# Changing a nanobody against the XisI protein

The target was the XisI protein from Cyanophyceae: MDRLDQQREAIHSVLQAHLQIAERNRDRTPIETFALTNAATDDYFLLATDYKAGQRVYGVLVHLRLHDGKIVVEQNNVEDFIEDLIDLGVPEDELVTGSEPGDRAPRQISV

The starting binder was a 125-residue nanobody: QVQLVESGGGLVQAGGSLRLSCAASGRSISRLTMGWFRQAPGKEREFVAAISGNGGSTYYADSVKGRFTISRDNAKNTVYLQMNSLKPEDTAVYYCAAKAGPKGPITDRLFYFYWGQGTQVTVSS

Predicted structure:
Amino acid sequence: MDRLDQQREAIHSVLQAHLQIAERNRDRTPIETFALTNAATDDYFLLATDYKAGQRVYGVLVHLRLHDGKIVVEQNNVEDFIEDLIDLGVPEDELVTGSEPGDRAPRQISV
Amino acid sequence: QVQLVESGGGLVQAGGSLRLSCAASGRSISRLTMGWFRQAPGKEREFVAAISGNGGSTYYADSVKGRFTISRDNAKNTVYLQMNSLKPEDTAVYYCAAKAGPKGPITDRLFYFYWGQGTQVTVSS
């Protein structure tokens, strides 16, 4: 299994662990938590959703992206998420924080 | 990973006081933003108060400012809501909640990941 596949497996494992925690909350809150993953772009999301004033609303709890051998943390609103990745064997030097506006080589669209 | 249990609810006369407790287990809440939300029958769950993890900054809904005080005791892993000058419109189920992390809006329930089962507060006129 190559490095990228190891990173993907770690991300999936931590997402599943947090989805199990969210399932425990299902009886205590109308808020739903789910994951959206796109292996083609290596984007991984943990999302929250609720119904407010007749309209569906969303919040991004986590957004990770794989880029240049790193796990890029674009958004993290879950305290233990990164620690859980490290506990699964992701080296700390593979984890980077998301970009400042404008200077990160943003995802260049390749056709 | 964090489990929250509320207690201290009950029936109280208008003008009275009540103190809610939220005991946490599974991990320390010392760095977590903790909040109280409430839900009256037929209404959406609404923000009441929050206390940040570091430094203990406090936040209150306008409807409770000056009457309610949120506090924490990190040694007991517990958050409190002191409710004074209670009114019938304060009648609701009160829920303790913990934010998923330090970022995101403090008053937005979408960013609270851990929830208790709730405790009923009834204020009679």

Residues are numbered sequentially along each chain, not by an antibody scheme. All structures and binding effects described here came from computation rather than measurement.

The site spanned a target helix bearing His18 and Ile21, strands running from Ala48 to Leu61, and a loop at Asn77 leading into the acidic Glu79 and Asp80. The binder's third hypervariable loop, CDR3, made most of the starting contacts. Two CDR1 arginines reached the acidic residues, and framework residues met the target loop beginning at Arg28.

Each trial changed the best design so far, called the parent. Changed residues always belong to the binder.

## Trial 1: valine in place of Leu32 and Ala100

The complex with this variant was predicted to be less tight than the parent's. In CDR1, Val32 lost leucine's marginal contact with target Glu79. In CDR3, Val100 kept alanine's contacts, but binder Phe111 and Phe113 slipped off target Gly59 and Leu61, respectively. The branched side chain may have nudged the loop. The parent was kept.

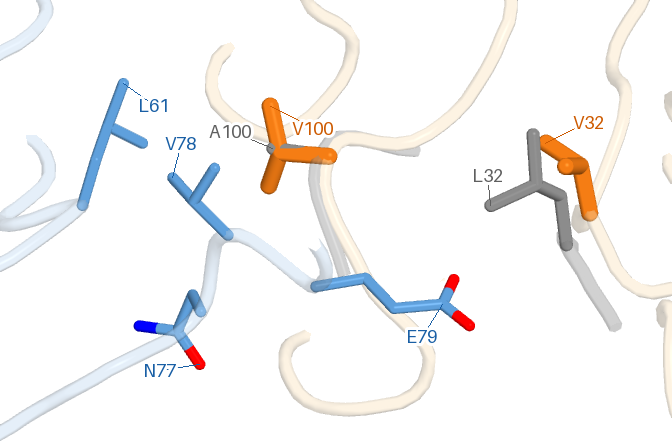
Valine in place of Ala100 and Leu32 near target Val78 and Glu79, with old side chains gray, new ones orange and target residues blue. Dashes in these pictures mark polar contacts in a single prediction; only those that persist from model to model count as bonds in the text.

## Trial 2: asparagine in place of Gly101, glutamate in place of Phe111, valine in place of Tyr114

Consider these three CDR3 changes: predicted affinity fell far below the parent's, and no reliable binding arrangement emerged. In the parent, Gly101 had hydrogen-bonded to the backbone of target Asn77, Phe111 had rested on target Gly59 and Asn77, and Tyr114 on target Ile21. Removing two rings and burying a charge could have been costly, but the causes could not be separated. The changes were discarded.

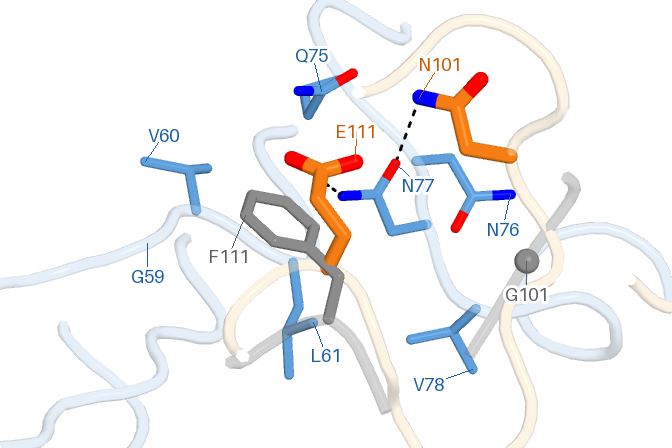
Asparagine in place of Gly101 and glutamate in place of Phe111, near target Gly59, Leu61 and Asn77.

## Trial 3: serine in place of Gly101, glutamate in place of Arg109

With this pair, modelled binding went down. Ser101 touched target Asn77 but lost glycine's backbone hydrogen bond. Further along CDR3, Arg109 had formed a salt bridge with target Asp50, whereas Glu109 set a like charge beside it. A new bridge to target Lys52 apparently did not compensate, and the parent stood.

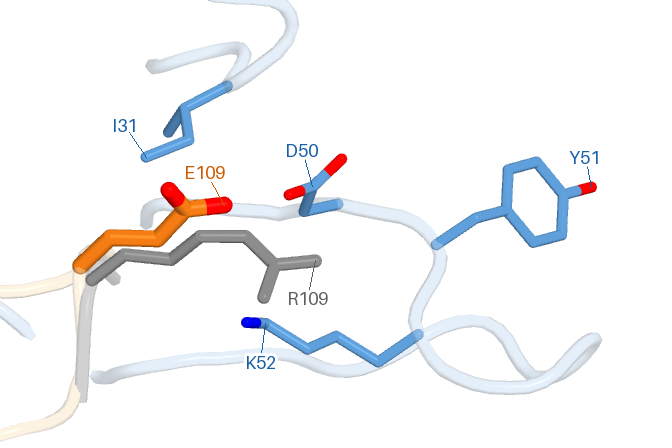
Glutamate in place of Arg109, near target Asp50 and Lys52.

## Trial 4: serine in place of Ala100, histidine in place of Phe113

Under these changes, predicted affinity went up. Ser100 kept alanine's contacts and added a hydrogen bond to the backbone of target Asn77. His113 gave up some of phenylalanine's packing but stayed against target Ile21 and hydrogen-bonded to target His18. Binder Arg27 also gained a salt bridge to target Asp84. Both CDR3 positions seemed able to use a polar group, although neither change was tested alone. This variant became the parent.

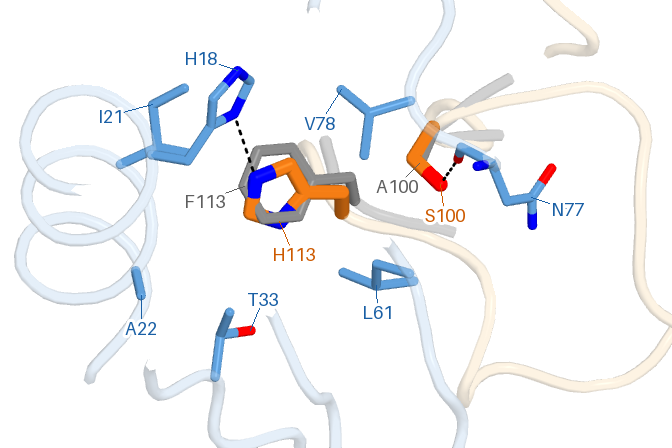
Histidine in place of Phe113 and serine in place of Ala100, near target His18, Ile21 and Asn77.

## Trial 5: glycine in place of Arg27, phenylalanine in place of Tyr114

Checked in silico, this pair looked like a large downgrade. Gly27 made no lasting contact where arginine had bridged target Asp80 and Asp84. Phe114 lay against target Ile21 as tyrosine had, so the lost CDR1 charge was the likelier cause. Neither change was retained.

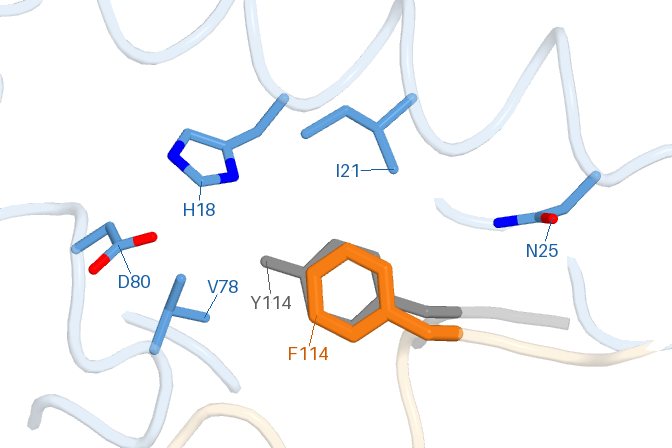
Phenylalanine in place of Tyr114, near target Ile21 and Asp80.

## Trial 6: tyrosine in place of Leu32, valine in place of Gly104, tryptophan in place of Phe111

In this variant, predicted recognition of the target improved over the parent. Tyr32 hydrogen-bonded to target Asp80, which leucine's side chain could not do. Val104, in CDR3, brushed target Asn77. Phe111 had only grazed that residue, but the larger Trp111 covered it along with target Gly59 and Leu61. These gains probably outweighed the backbone hydrogen bonds lost at binder positions 100 and 101. All three changes were carried forward.

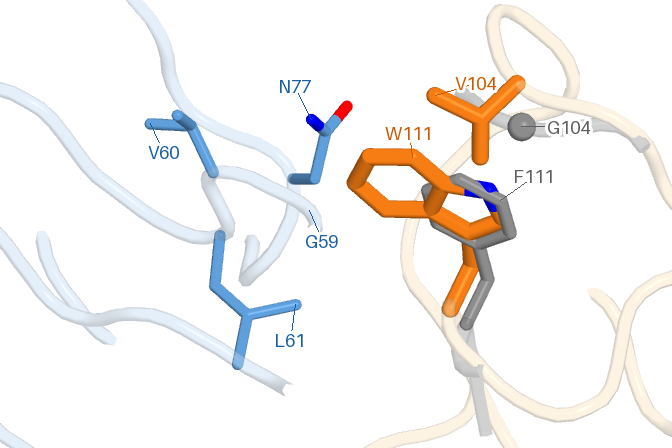
Tryptophan in place of Phe111 and valine in place of Gly104, near target Gly59, Leu61 and Asn77.

## Trial 7: aspartate in place of Thr33, valine in place of Met34, histidine in place of Pro102

The resulting complex was predicted to be tighter than the parent's. The two CDR1 positions had no persistent target contact before or after, and His102 in CDR3 only skimmed target Glu79. Direct contacts thus explained little. Binder Gly101 regained its backbone bond to target Asn77, perhaps because removing the neighboring proline relaxed the loop. This became the new parent.

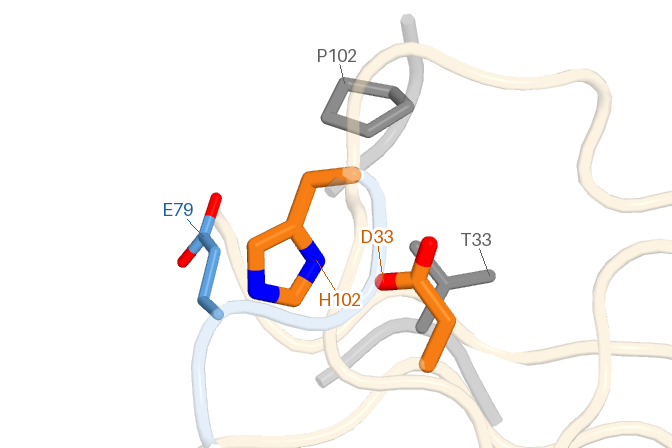
Histidine in place of Pro102 and aspartate in place of Thr33, with target Glu79.

## Trial 8: asparagine in place of Ser52, aspartate in place of Gly55, isoleucine in place of Leu110

Relative to the parent, predicted affinity was neither appreciably raised nor lowered. Both CDR2 positions stayed clear of the target. In CDR3, Ile110 kept leucine's packing on target Ala48 and Thr49 and also reached target Asp50, Val57 and Tyr58. A hydrophobic side chain of equal size seemed to serve equally well, and the parent was kept.

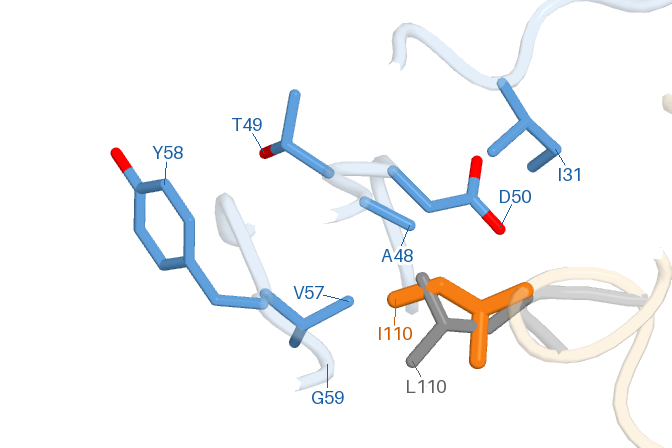
Isoleucine in place of Leu110, near target Ala48, Thr49 and Tyr58.

## Trial 9: lysine in place of Arg27, glutamate in place of Leu110

Here, modelled binding went down sharply. Lys27 bridged target Asp80 and Glu83 but, unlike arginine, missed target Asp84. Glu110 abandoned leucine's packing and brought a negative charge close to target Asp50. It paired with target Lys52, but binder Asp108 lost its own bridge to that lysine. Both changes plausibly contributed, and both were dropped.

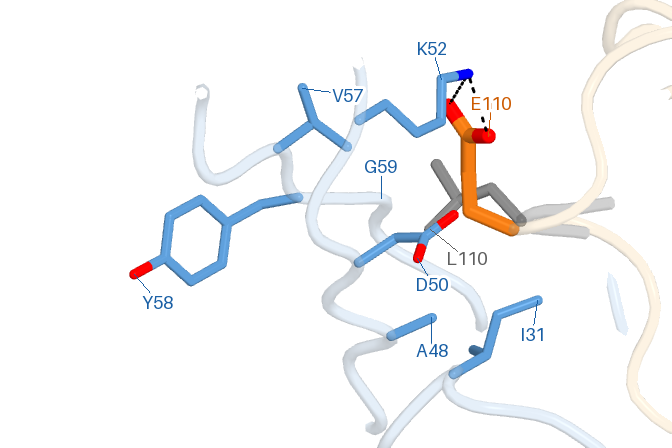
Glutamate in place of Leu110, near target Ala48, Asp50 and Lys52.

## Trial 10: isoleucine in place of Val34, alanine in place of Ser100, serine in place of His102

Under these changes, predicted affinity held roughly steady. Ile34 stayed out of contact, and Ser102 grazed target Glu79 as histidine had. Ala100 traded serine's bonds to the backbone of target Glu79 and Asp80 for packing on target Val78 and a backbone bond to Glu79. The serine hydroxyl therefore appeared dispensable in this setting. The parent remained.

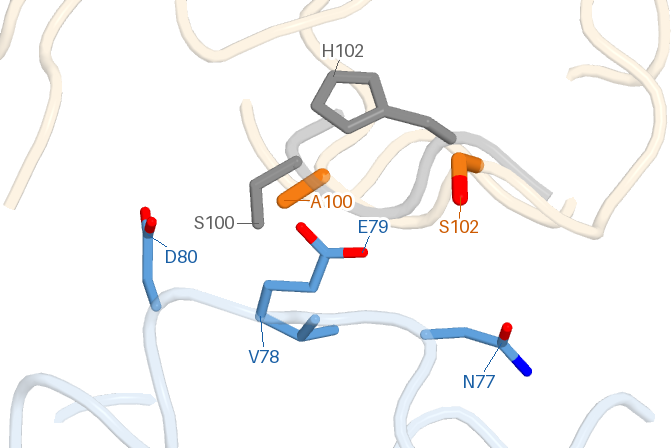
Alanine in place of Ser100 and serine in place of His102, near target Val78, Glu79 and Asp80.

## Trial 11: tyrosine in place of Arg31, asparagine in place of Gly101, tryptophan in place of Leu110

In the calculation, this set looked like a major step down. Tyr31 in CDR1 lost arginine's salt bridges to target Asp80 and Glu83. Asn101 still hydrogen-bonded to target Asn77, though no longer backbone to backbone. Trp110 left target Ala48 and Thr49 for Asp50, Lys52 and Val57, suggesting that it was too bulky for leucine's place. The set was discarded.

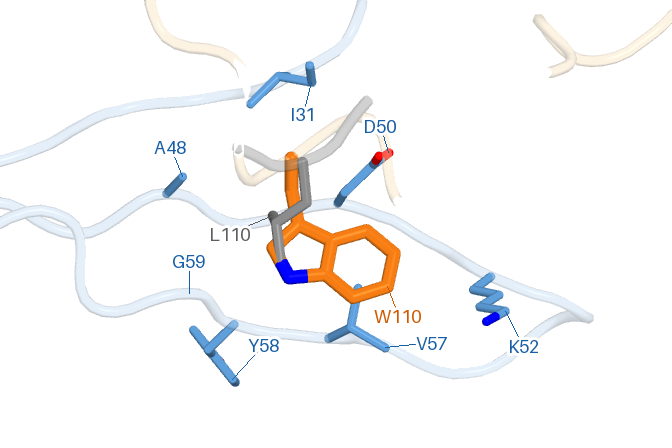
Tryptophan in place of Leu110, near target Ala48, Asp50, Lys52 and Val57.

## Trial 12: glutamate in place of Tyr32, valine in place of Leu110

Predicted recognition by this variant was poorer than by the parent. Glu32 lost tyrosine's packing and hydrogen bond with target Asp80 and added negative charge near an acidic helix. Val110 still lay on target Ala48 and Thr49, which made the CDR1 change the more obvious suspect. The parent was retained.

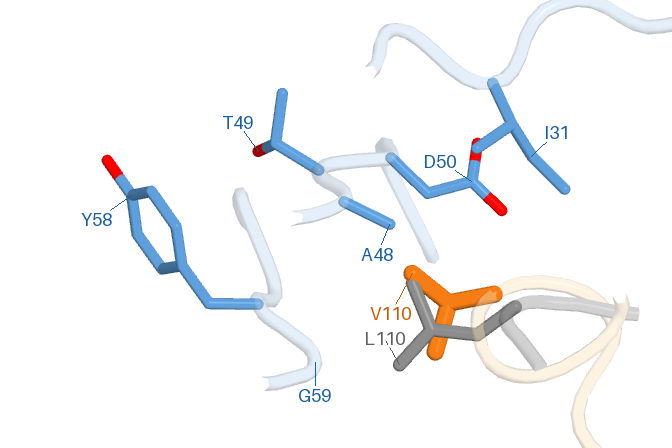
Valine in place of Leu110, near target Ala48, Thr49 and Asp50.

## Trial 13: aspartate in place of Arg31, glutamate in place of Val104, valine in place of Leu110

This complex was predicted to be far weaker than the parent's. Asp31 forfeited both of arginine's salt bridges, and Glu104 only brushed target Asn77, where valine had packed. Val110 made the same contacts as in trial 12, so the steeper fall probably reflected the two new acids facing an acidic target. Nothing was carried forward.

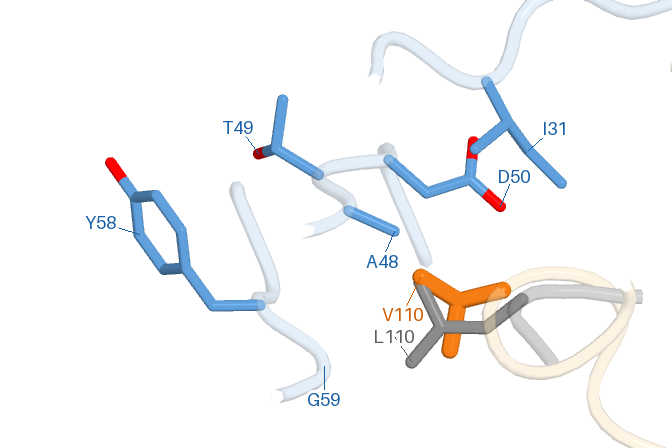
Valine in place of Leu110, with target Ile31, Ala48, Thr49 and Asp50.

## Trial 14: leucine in place of Gly101, asparagine in place of Arg109, histidine in place of Leu110

Consider this CDR3 combination: expected affinity was greatly lowered. Leu101 lost the backbone bond to target Asn77. The short, neutral Asn109 still touched target Ile31 but lost arginine's salt bridge to target Asp50 and its bond to the backbone of target Tyr51. His110 moved off target Ala48 and Thr49. Any of these losses could have mattered, and the parent stood.

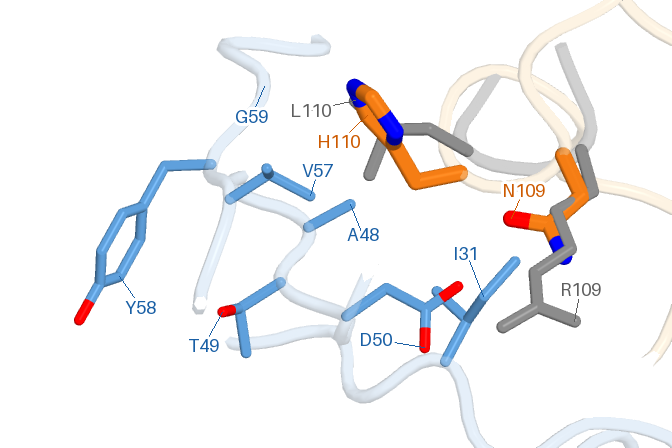
Histidine in place of Leu110 and asparagine in place of Arg109, near target Ile31, Ala48 and Asp50.

## Trial 15: glutamate in place of Ser100, glycine in place of Asp108, lysine in place of Leu110

With these changes, predicted binding dropped steeply, and the binder could not be placed with confidence. Judging from the parent, Glu100 would have crowded target Glu79 and Asp80, Gly108 removed a salt bridge to target Lys52, and Lys110 put a charge where leucine had packed. These explanations remained conjectural. The variant was set aside.

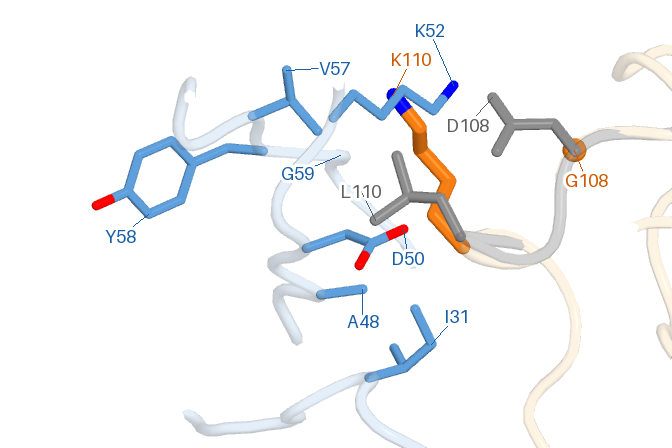
Lysine in place of Leu110 and glycine in place of Asp108, laid onto the parent's pose near target Ala48, Asp50 and Lys52.

## Trial 16: glutamate in place of Gly101 and Arg109

Under this pair, computed affinity went down. Glu101 touched target Asn77 without glycine's backbone bond, while Glu109 turned the attraction to target Asp50 into a likely repulsion. The result echoed trial 3, but again the two positions changed together and could not be weighed separately. The parent was kept.

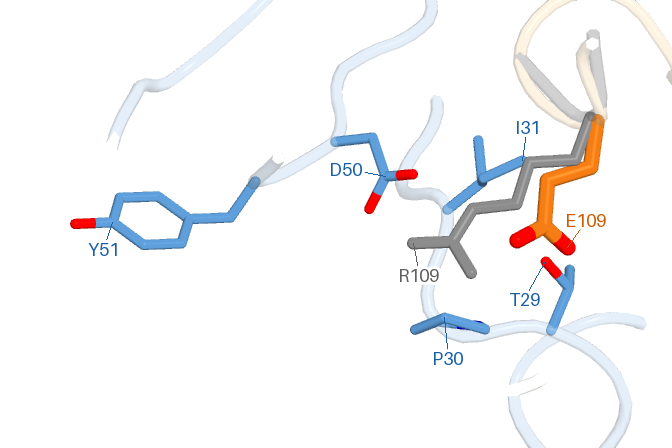
Glutamate in place of Arg109, near target Ile31, Asp50 and Tyr51.

## Trial 17: threonine in place of Ser100, valine in place of Leu110, lysine in place of Tyr114

Checked computationally, this variant looked like a substantial downgrade. Thr100 made several bonds to the backbone of target Asn77 through Glu79, and Val110 kept leucine's packing partners. Lys114 stayed on target Ile21 and converted tyrosine's hydrogen bond with target Asp80 into a salt bridge. Binder Arg27 lost target Asp84 and binder Tyr32 packed less, but the contacts did not explain so large a fall. The changes were dropped.

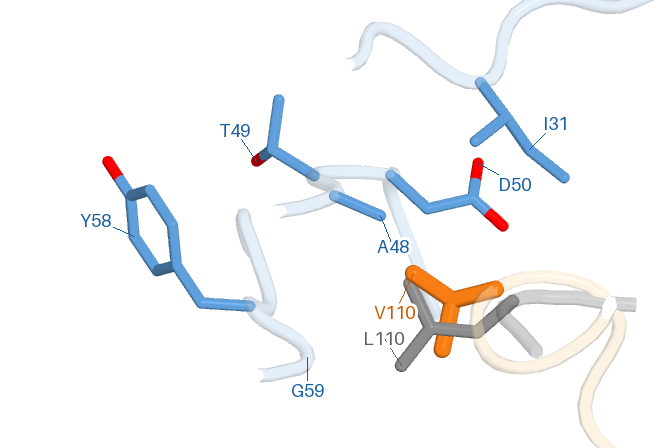
Valine in place of Leu110, near target Ala48, Thr49 and Tyr58.

## Trial 18: glycine in place of Ser100, tyrosine in place of Val104, methionine in place of Leu110

In this variant, modelled recognition was much poorer than in the parent. Gly100 lost serine's hydrogen bonds and may have loosened the loop. Met110 shifted from target Ala48 and Thr49 toward Asp50, Val57 and Tyr58. Tyr104 added bonds to target Gln75 and the backbone of target Val60, apparently without offsetting those losses. The parent stayed.

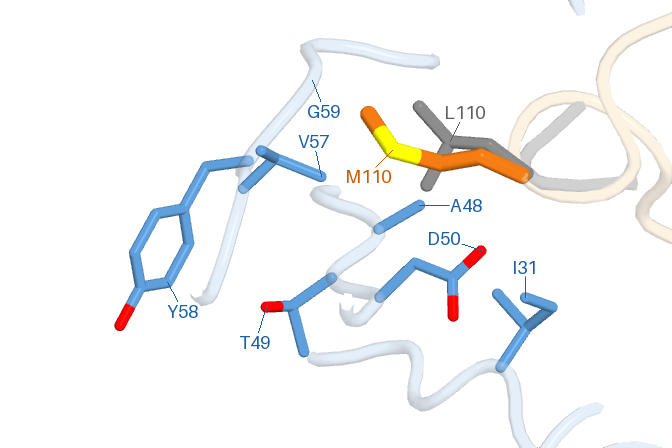
Methionine in place of Leu110, near target Ala48, Asp50, Val57 and Tyr58.

## The final design

The best design was that of trial 7, which also carried the changes from trials 4 and 6. It was predicted to bind far better than the starting nanobody, with a confidently modelled interface.

Its sequence was: QVQLVESGGGLVQAGGSLRLSCAASGRSISRYDVGWFRQAPGKEREFVAAISGNGGSTYYADSVKGRFTISRDNAKNTVYLQMNSLKPEDTAVYYCAAKSGHKVPITDRLWYHYWGQGTQVTVSS

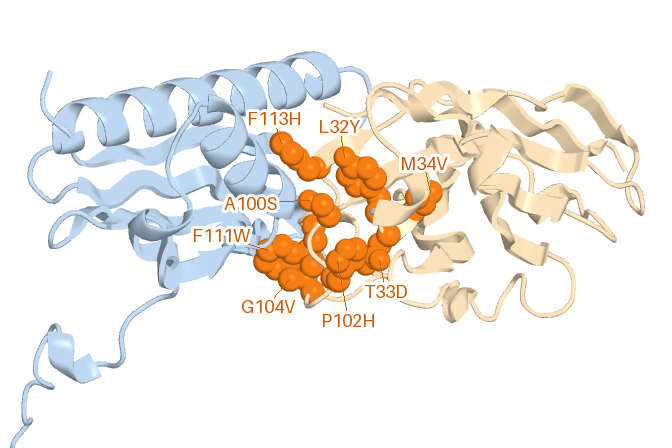
The final complex, with the target pale blue, the binder pale orange and side chains that differ from the start as orange spheres.

## What this target wants from a binder

Because changes came in groups, these preferences are inferences. The predictions favored arginine at binder positions 27 and 31, facing target Asp80, Glu83 and Asp84, with tyrosine at 32 bonding to Asp80. They also favored arginine at 109, opposite target Asp50. Acids at 31, 32 or 109 appeared only in designs predicted to be weaker.

On the target's strands, the predictions favored leucine or isoleucine at binder position 110 and a large aromatic, tryptophan, at 111. Charged, aromatic, longer or shorter replacements at 110 all accompanied losses. Beside the target's Asn77 loop, they favored serine or alanine at binder position 100, glycine at 101 and valine at 104. Against the helix bearing target His18 and Ile21, they favored histidine at binder position 113 and tyrosine at 114.

Overall, the predictions favored positive charge toward the target's acids and closely fitted side chains in CDR3. They disfavored giving up either merely to add contacts elsewhere.